The target was AhpD, a bacterial alkyl hydroperoxide reductase that helps cells defend against peroxides. The site was mostly helical, taking in a stretch near the N-terminus, a segment from Y43 to K54, and another from F122 to N130, along with a few loop residues.

Target sequence: MGNSPAALNAYLAMSGALAEGDLKPADREAVYLAVSVGNGCQYCVSAHTVIAKKAGLLEEETLAVRRFESPDAKRAALLEFVRKVIAAKGFVADAEIEAVRTAGYSSGQIAEAVGYIGLATFSNLFNHVNDTELDFPAAKELES

The binder was a nanobody, numbered here sequentially along its chain rather than by an antibody scheme.

Starting sequence: EVQLVESGGGLVQAGGSLRLSCVASGITFALLVAAWYRQPPGNERDWVATIANFGTLYADSVKGRFTVSRDNAKNTLYLQMNSLEPEDTATYYCWDFFLNIWGQGTLVTVSS

The predicted pose of the binder on its target:
Amino acid sequence: MGNSPAALNAYLAMSGALAEGDLKPADREAVYLAVSVGNGCQYCVSAHTVIAKKAGLLEEETLAVRRFESPDAKRAALLEFVRKVIAAKGFVADAEIEAVRTAGYSSGQIAEAVGYIGLATFSNLFNHVNDTELDFPAAKELES
Amino acid sequence: EVQLVESGGGLVQAGGSLRLSCVASGITFALLVAAWYRQPPGNERDWVATIANFGTLYADSVKGRFTVSRDNAKNTLYLQMNSLEPEDTATYYCWDFFLNIWGQGTLVTVSS
């Protein structure tokens, strides 16, 4: 069990700074949720499914986002970029960055999306290291 | 939907103790990253304490006297308040970081 004020401060400071950015709440939560599924954090997936719905995503969209998909073409491009960043550990081609810009995201929003990959991964890994059990109802199953 | 309900407030003499509870309902994980705030009469809400799996933080004014904890099985956040002072008089609120929701508050009055 980790009990570090510095670690908590770091997480909250990063979250607070990104929350002041230009990436919209629905996009932020879509990235967070998709990353959390990719990292296998059931605890985080359950939390962020609820938060994503508060940010305006319908239940069906939260399921699509967990597969790095969206019925919104702009958000789908963002999630494809995020998927590639995770898979390649950031070593993406210039064309992949340009695709997300062409879909309508500014360079700042793209940087913020990478920030949300880091923020989500931070909490995903801490929950794994702390062996956090899901002791409340899980989010709906993804395995459709 | 998801609701936060505080309880355990009341009138207590200076030097005494109280334990506040915040129960989350609506049948999801809640209070994974959560905080206590307080609003003294006629003043703004002040941060008191924050808890997550990886740490706790306390305002300087309560450090050493207050302890935040939680029971995930009961979906409940606690604030143990010891060595209470009249300046601790306030309505105490719990707050869920991820959901950005507040409880309705529980009043603590500390008499001298």

Structures and outcomes alike were computed, not measured: each change in binding reflects how a structure prediction model rated that variant's interface. Every mutant was built on the best design so far, called the working design, and compared with it.

## Mutant 1: L32P

L32P, in CDR1, was predicted to boost binding and became the working design. Leucine had packed against the target's Y43 and A47, and proline touched the same pair, so the contacts alone did not explain the gain. Proline's ring restricts the backbone and may have held the loop in a shape suited to this helix.

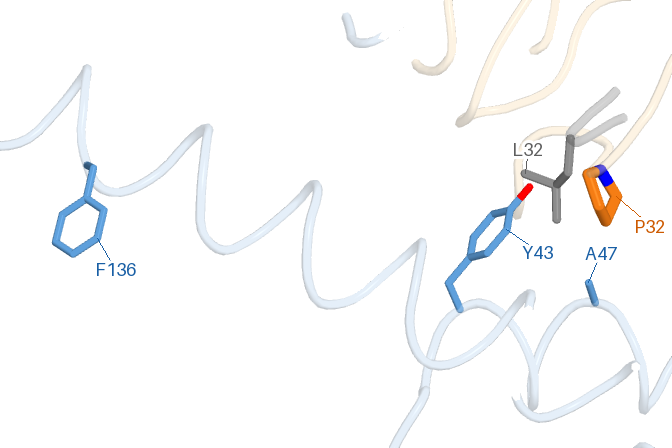
L32P beside the target's Y43, A47 and F136, with the old side chain in gray, the new one in orange and target residues in blue. The close-ups each come from a single predicted structure, whose polar contacts are dashed; the text follows the consensus of the predictions, so the two can differ.

## Mutant 2: T56L/F97Y

Pairing T56L in CDR2 with F97Y in CDR3 ranked better, and both substitutions were carried forward. T56 had only grazed the target's N3, P5 and L8, whereas leucine packed against N3. Tyrosine kept phenylalanine's packing on the target's L12 and S15 and added a hydrogen bond to S15, as its hydroxyl allows. Either change could have produced the gain.

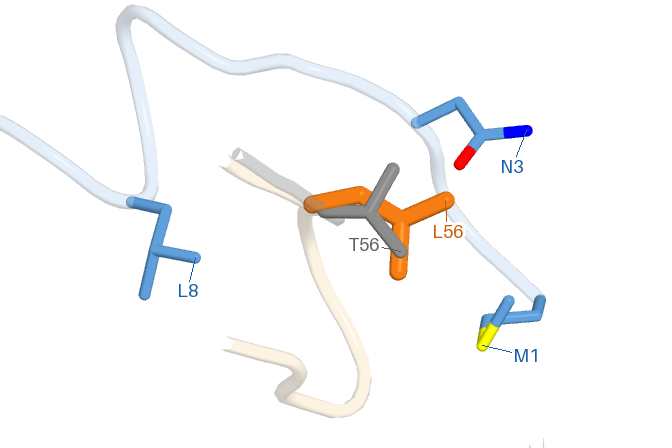
T56L with the target's M1, N3 and L8.

## Mutant 3: P32I/Y97N

With P32I in CDR1 and Y97N in CDR3, the design ranked far worse. Isoleucine reached the target's Y43 but not A47. The short asparagine gave up tyrosine's packing and hydrogen bond, merely brushing the target's Y11 and L12. The binder's F29 picked up the target's F136, but backbone hydrogen bonds were lost from the binder's A30 to Y43 and from its L99 to K54. With both loops disturbed, neither substitution could be singled out.

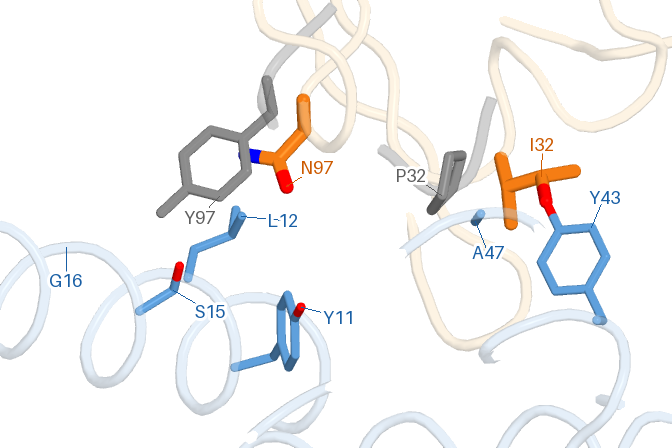
Y97N and P32I with the target's Y11, L12, S15, G16, Y43 and A47.

## Mutant 4: Y97H

On its own, Y97H in CDR3 was predicted to diminish binding. Histidine still hydrogen-bonded to the target's S15 but no longer packed against L12 or S15, and the binder's L99 lost its backbone bond to the target's K54. The polar contact was apparently not enough without the larger ring lying against the helix.

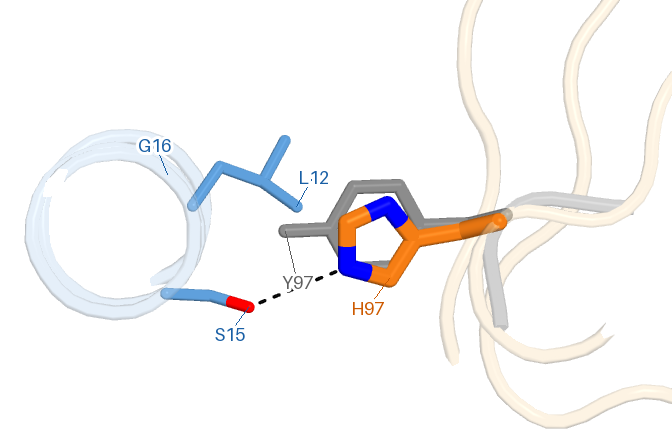
Y97H with the target's L12, S15 and G16.

## Mutant 5: G55A/L57N

The CDR2 pair G55A/L57N ranked worse. Glycine had skimmed the target's N-terminal residues, and alanine now packed on L8. Leucine had covered the target's P5, L8 and N9, but asparagine kept only P5. Nearby, the binder's T50 gained contact with L8 while its A52 lost it. A polar amide probably suited this largely nonpolar patch less well, though the glycine's flexibility may also have been missed.

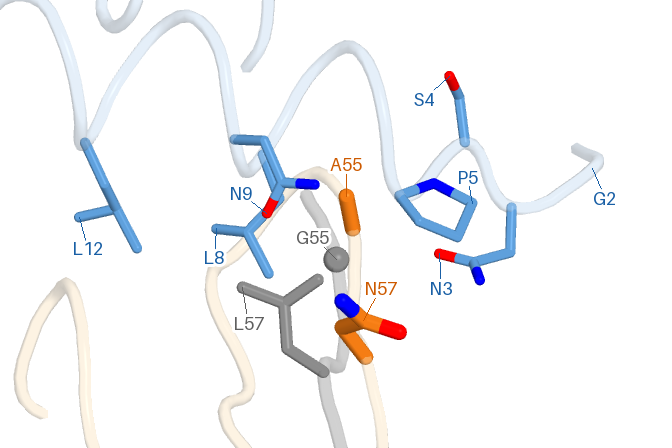
L57N and G55A with the target's G2, N3, S4, P5, L8, N9 and L12.

## Mutant 6: P32K

Predicted binding fell sharply with P32K in CDR1. Lysine touched the target's Y43 but not A47, and the nanobody shifted on the site. The binder's F29 came off the target's V50, its L99 came off I51, and its A30 lost the backbone bond to Y43. A long, charged side chain seemed a poor fit where the compact proline had sat.

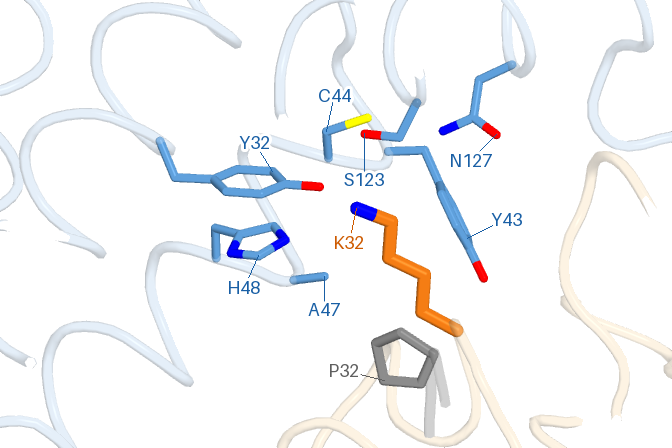
P32K with the target's Y32, Y43, C44, A47, H48, S123 and N127.

## Mutant 7: L57F/F98L

L57F in CDR2, combined with F98L in CDR3, ranked far worse. L57 had rested on the target's P5, L8 and N9, and F98 on Y11, H48 and I51, bridging two helical segments. The mutant could not be placed reliably, so its contacts were unknown. Added bulk at 57, the loss of the ring at 98, or both may have been responsible.

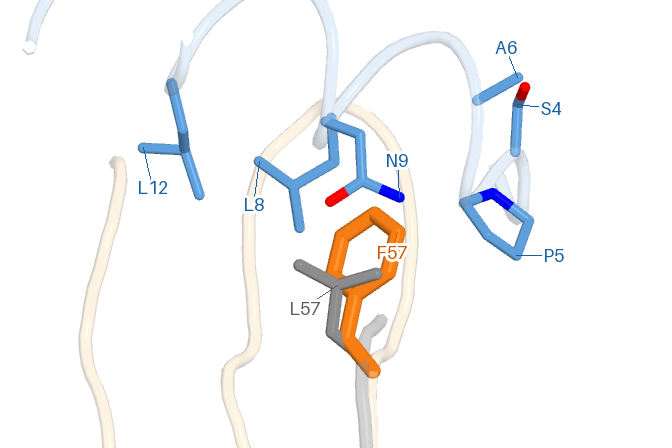
L57F overlaid on the earlier design's pose, with the target's S4, P5, A6, L8, N9 and L12.

## Mutant 8: L31G

Removing a CDR1 side chain with L31G diminished predicted binding. Leucine had made only glancing contact with the target's Y43, and glycine stayed similarly marginal to Y43 and A47. The larger changes were next door. The binder's F29 lost its packing on the target's S46, A47 and V50, although its A30 gained packing on Y43 and its V33 on Y11. This suggested that L31 helped shape the loop and position F29.

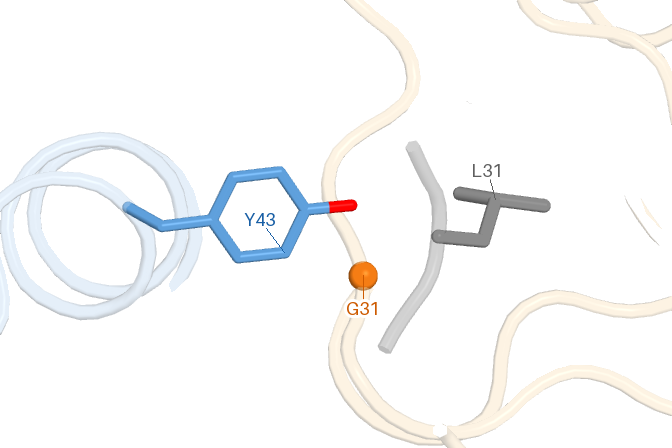
L31G with the target's Y43.

## Mutant 9: L57I/Y97K

L57I in CDR2 and Y97K in CDR3 together ranked worse. Isoleucine preserved leucine's contacts with the target's P5, L8 and N9. Lysine retained packing on the target's L12 and a hydrogen bond to S15, but lost the packing on S15. A flexible chain may have covered that surface less well than a flat ring, though a cost from isoleucine's different branching could not be excluded.

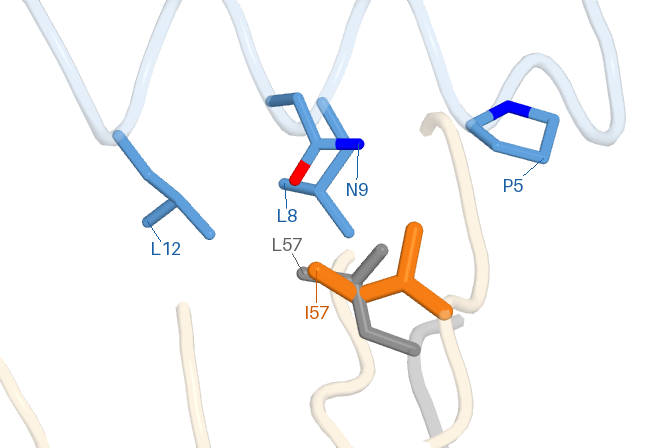
L57I with the target's P5, L8, N9 and L12.

## Mutant 10: L99Y

The single CDR3 substitution L99Y was predicted to diminish binding greatly. Leucine had packed against the target's I51 and K54, with a backbone hydrogen bond to K54. With tyrosine, the model found no convincing arrangement of the complex. The larger, stiffer side chain perhaps could not fit while the backbone stayed close to K54.

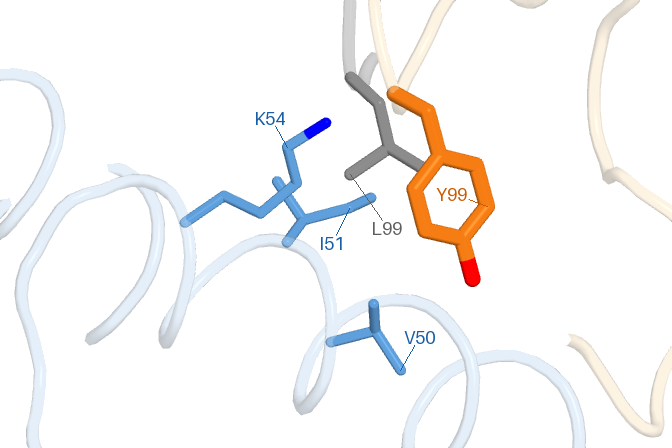
L99Y with the target's V50, I51 and K54.

## Mutant 11: L31I/G55Y

Combining L31I in CDR1 with G55Y in CDR2 ranked far worse. Both original residues had sat at the fringe of contact, L31 by the target's Y43 and G55 by G2, N3, S4 and L8. No dependable pose emerged for the mutant. Tyrosine could have crowded the target's N-terminus, but isoleucine could also have distorted CDR1.

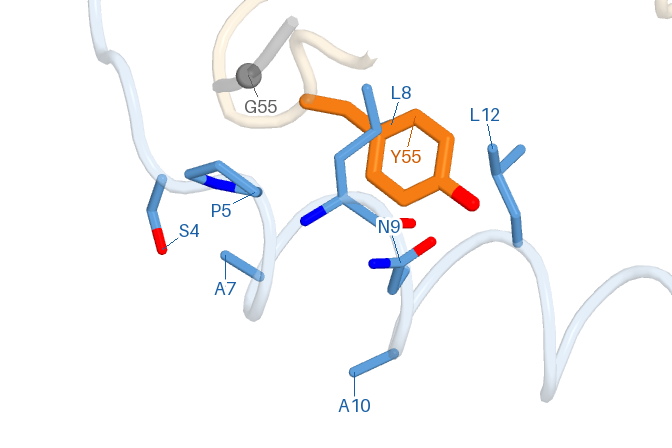
G55Y overlaid on the earlier design's pose, with the target's S4, P5, A7, L8, N9, A10 and L12.

## Mutant 12: A52S

A52S in CDR2 left predicted binding about the same and was not kept. Serine packed on the target's L8 as alanine had. The binder's T50 also gained contact with L8, and its F54 with S123, to no clear benefit. The position seemed to tolerate a small hydroxyl without making use of it.

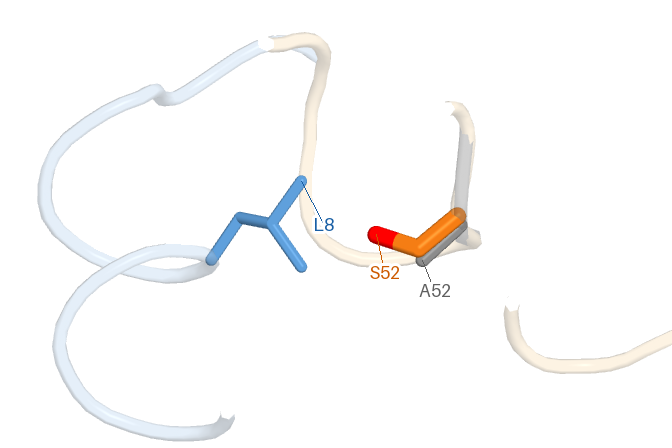
A52S with the target's L8.

## Mutant 13: P32A/F98Y

The design ranked worse with P32A in CDR1 and F98Y in CDR3. Tyrosine kept the packing on the target's Y11, H48 and I51 and added a hydrogen bond to Y11. Alanine, however, held Y43 and lost A47. The binder's A30 also lost its backbone bond to Y43, and its Y97 stopped packing on S15. The CDR1 losses echoed the earlier proline replacements, but the pairing left the effect of F98Y unresolved.

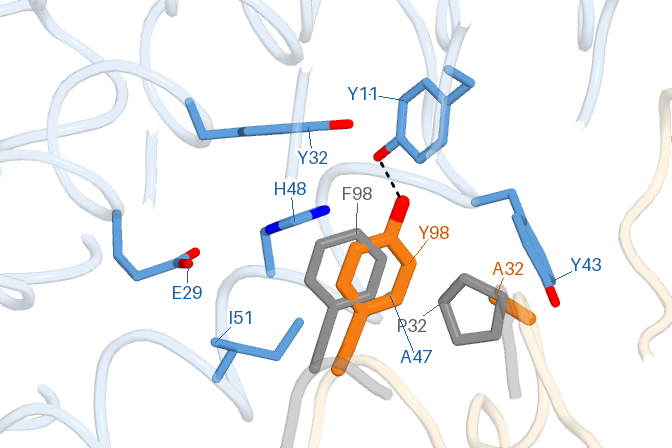
F98Y and P32A with the target's Y11, E29, Y32, Y43, A47, H48 and I51.

## Mutant 14: A30L/F54M

A30L in CDR1 plus F54M in CDR2 was predicted to boost binding, and both joined the working design. Leucine maintained alanine's backbone hydrogen bond to the target's Y43. Methionine kept phenylalanine's contacts with the target's L8, Y11, F122 and F126, trading A7 for S123. Its flexible, nonpolar chain may have settled more comfortably among those aromatic rings, although the gain could not be assigned to either substitution.

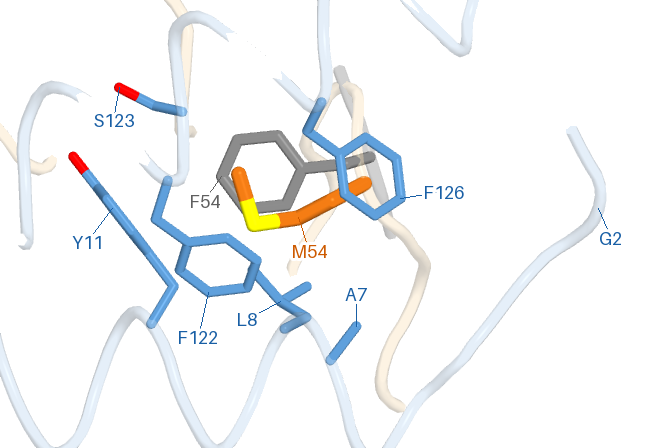
F54M with the target's G2, A7, L8, Y11, F122, S123 and F126.

## Mutant 15: P32I

Tried alone on the updated working design, P32I in CDR1 ranked worse. Isoleucine matched proline's packing on the target's Y43 and A47 and even added a backbone hydrogen bond to Y43, while the binder's M54 lost contact with S123. The local contacts did not explain the drop. As with the original leucine, touching the same residues was not enough, which pointed to proline's shape or rigidity.

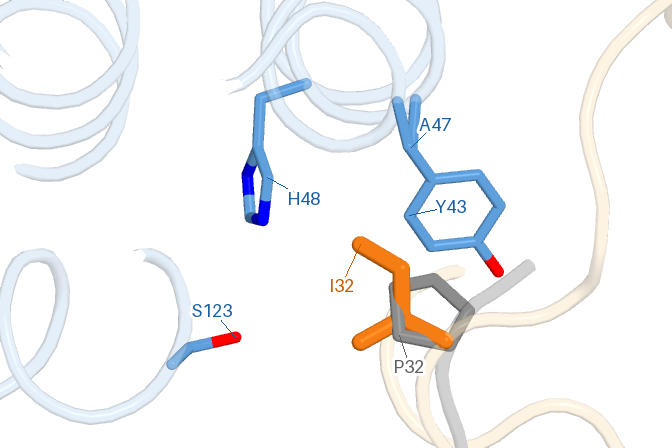
P32I with the target's Y43, A47, H48 and S123.

## The final design

The best design overall was mutant 14, carrying A30L/L32P/F54M/T56L/F97Y. It ranked far better than the starting nanobody, and its interface was predicted with moderate confidence.

Final sequence: EVQLVESGGGLVQAGGSLRLSCVASGITFLLPVAAWYRQPPGNERDWVATIANMGLLYADSVKGRFTVSRDNAKNTLYLQMNSLEPEDTATYYCWDYFLNIWGQGTLVTVSS

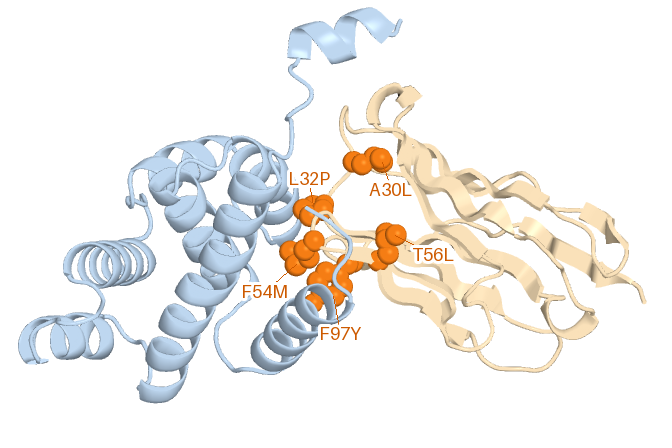
The whole final complex, with the target in pale blue, the binder in pale orange and side chains that differ from the start as orange spheres.

## What this target wants

The predictions favored a largely nonpolar binder surface with a few well-placed hydrogen bonds. In CDR1, proline at 32, against the target's Y43 and A47, was the best-supported choice. Beside it, the binder's F29 covered S46, A47 and V50, L31 appeared to support the loop, and the backbone at 30 bonded to Y43.

In CDR2, the favored design placed a flexible hydrophobic residue at 54 among the target's L8, Y11, F122 and F126, small residues at 52 and 55, and leucine at 57 over P5, L8 and N9. The binder's N53, never varied, hydrogen-bonded to the target's N127 and N130. In CDR3, the predictions favored tyrosine at 97, both packing on L12 and bonding to S15, phenylalanine at 98 across Y11, H48 and I51, and leucine at 99 against I51 and K54.

They argued against replacing the proline at 32, especially with lysine, and against glycine at 31, histidine at 97 and tyrosine at 99. Asparagine or lysine at 97 and changes at 55, 57 and 98 also fared poorly, though only in pairs. An extra hydrogen bond did not guarantee better predicted binding, and the favored designs kept their packing across all three loops.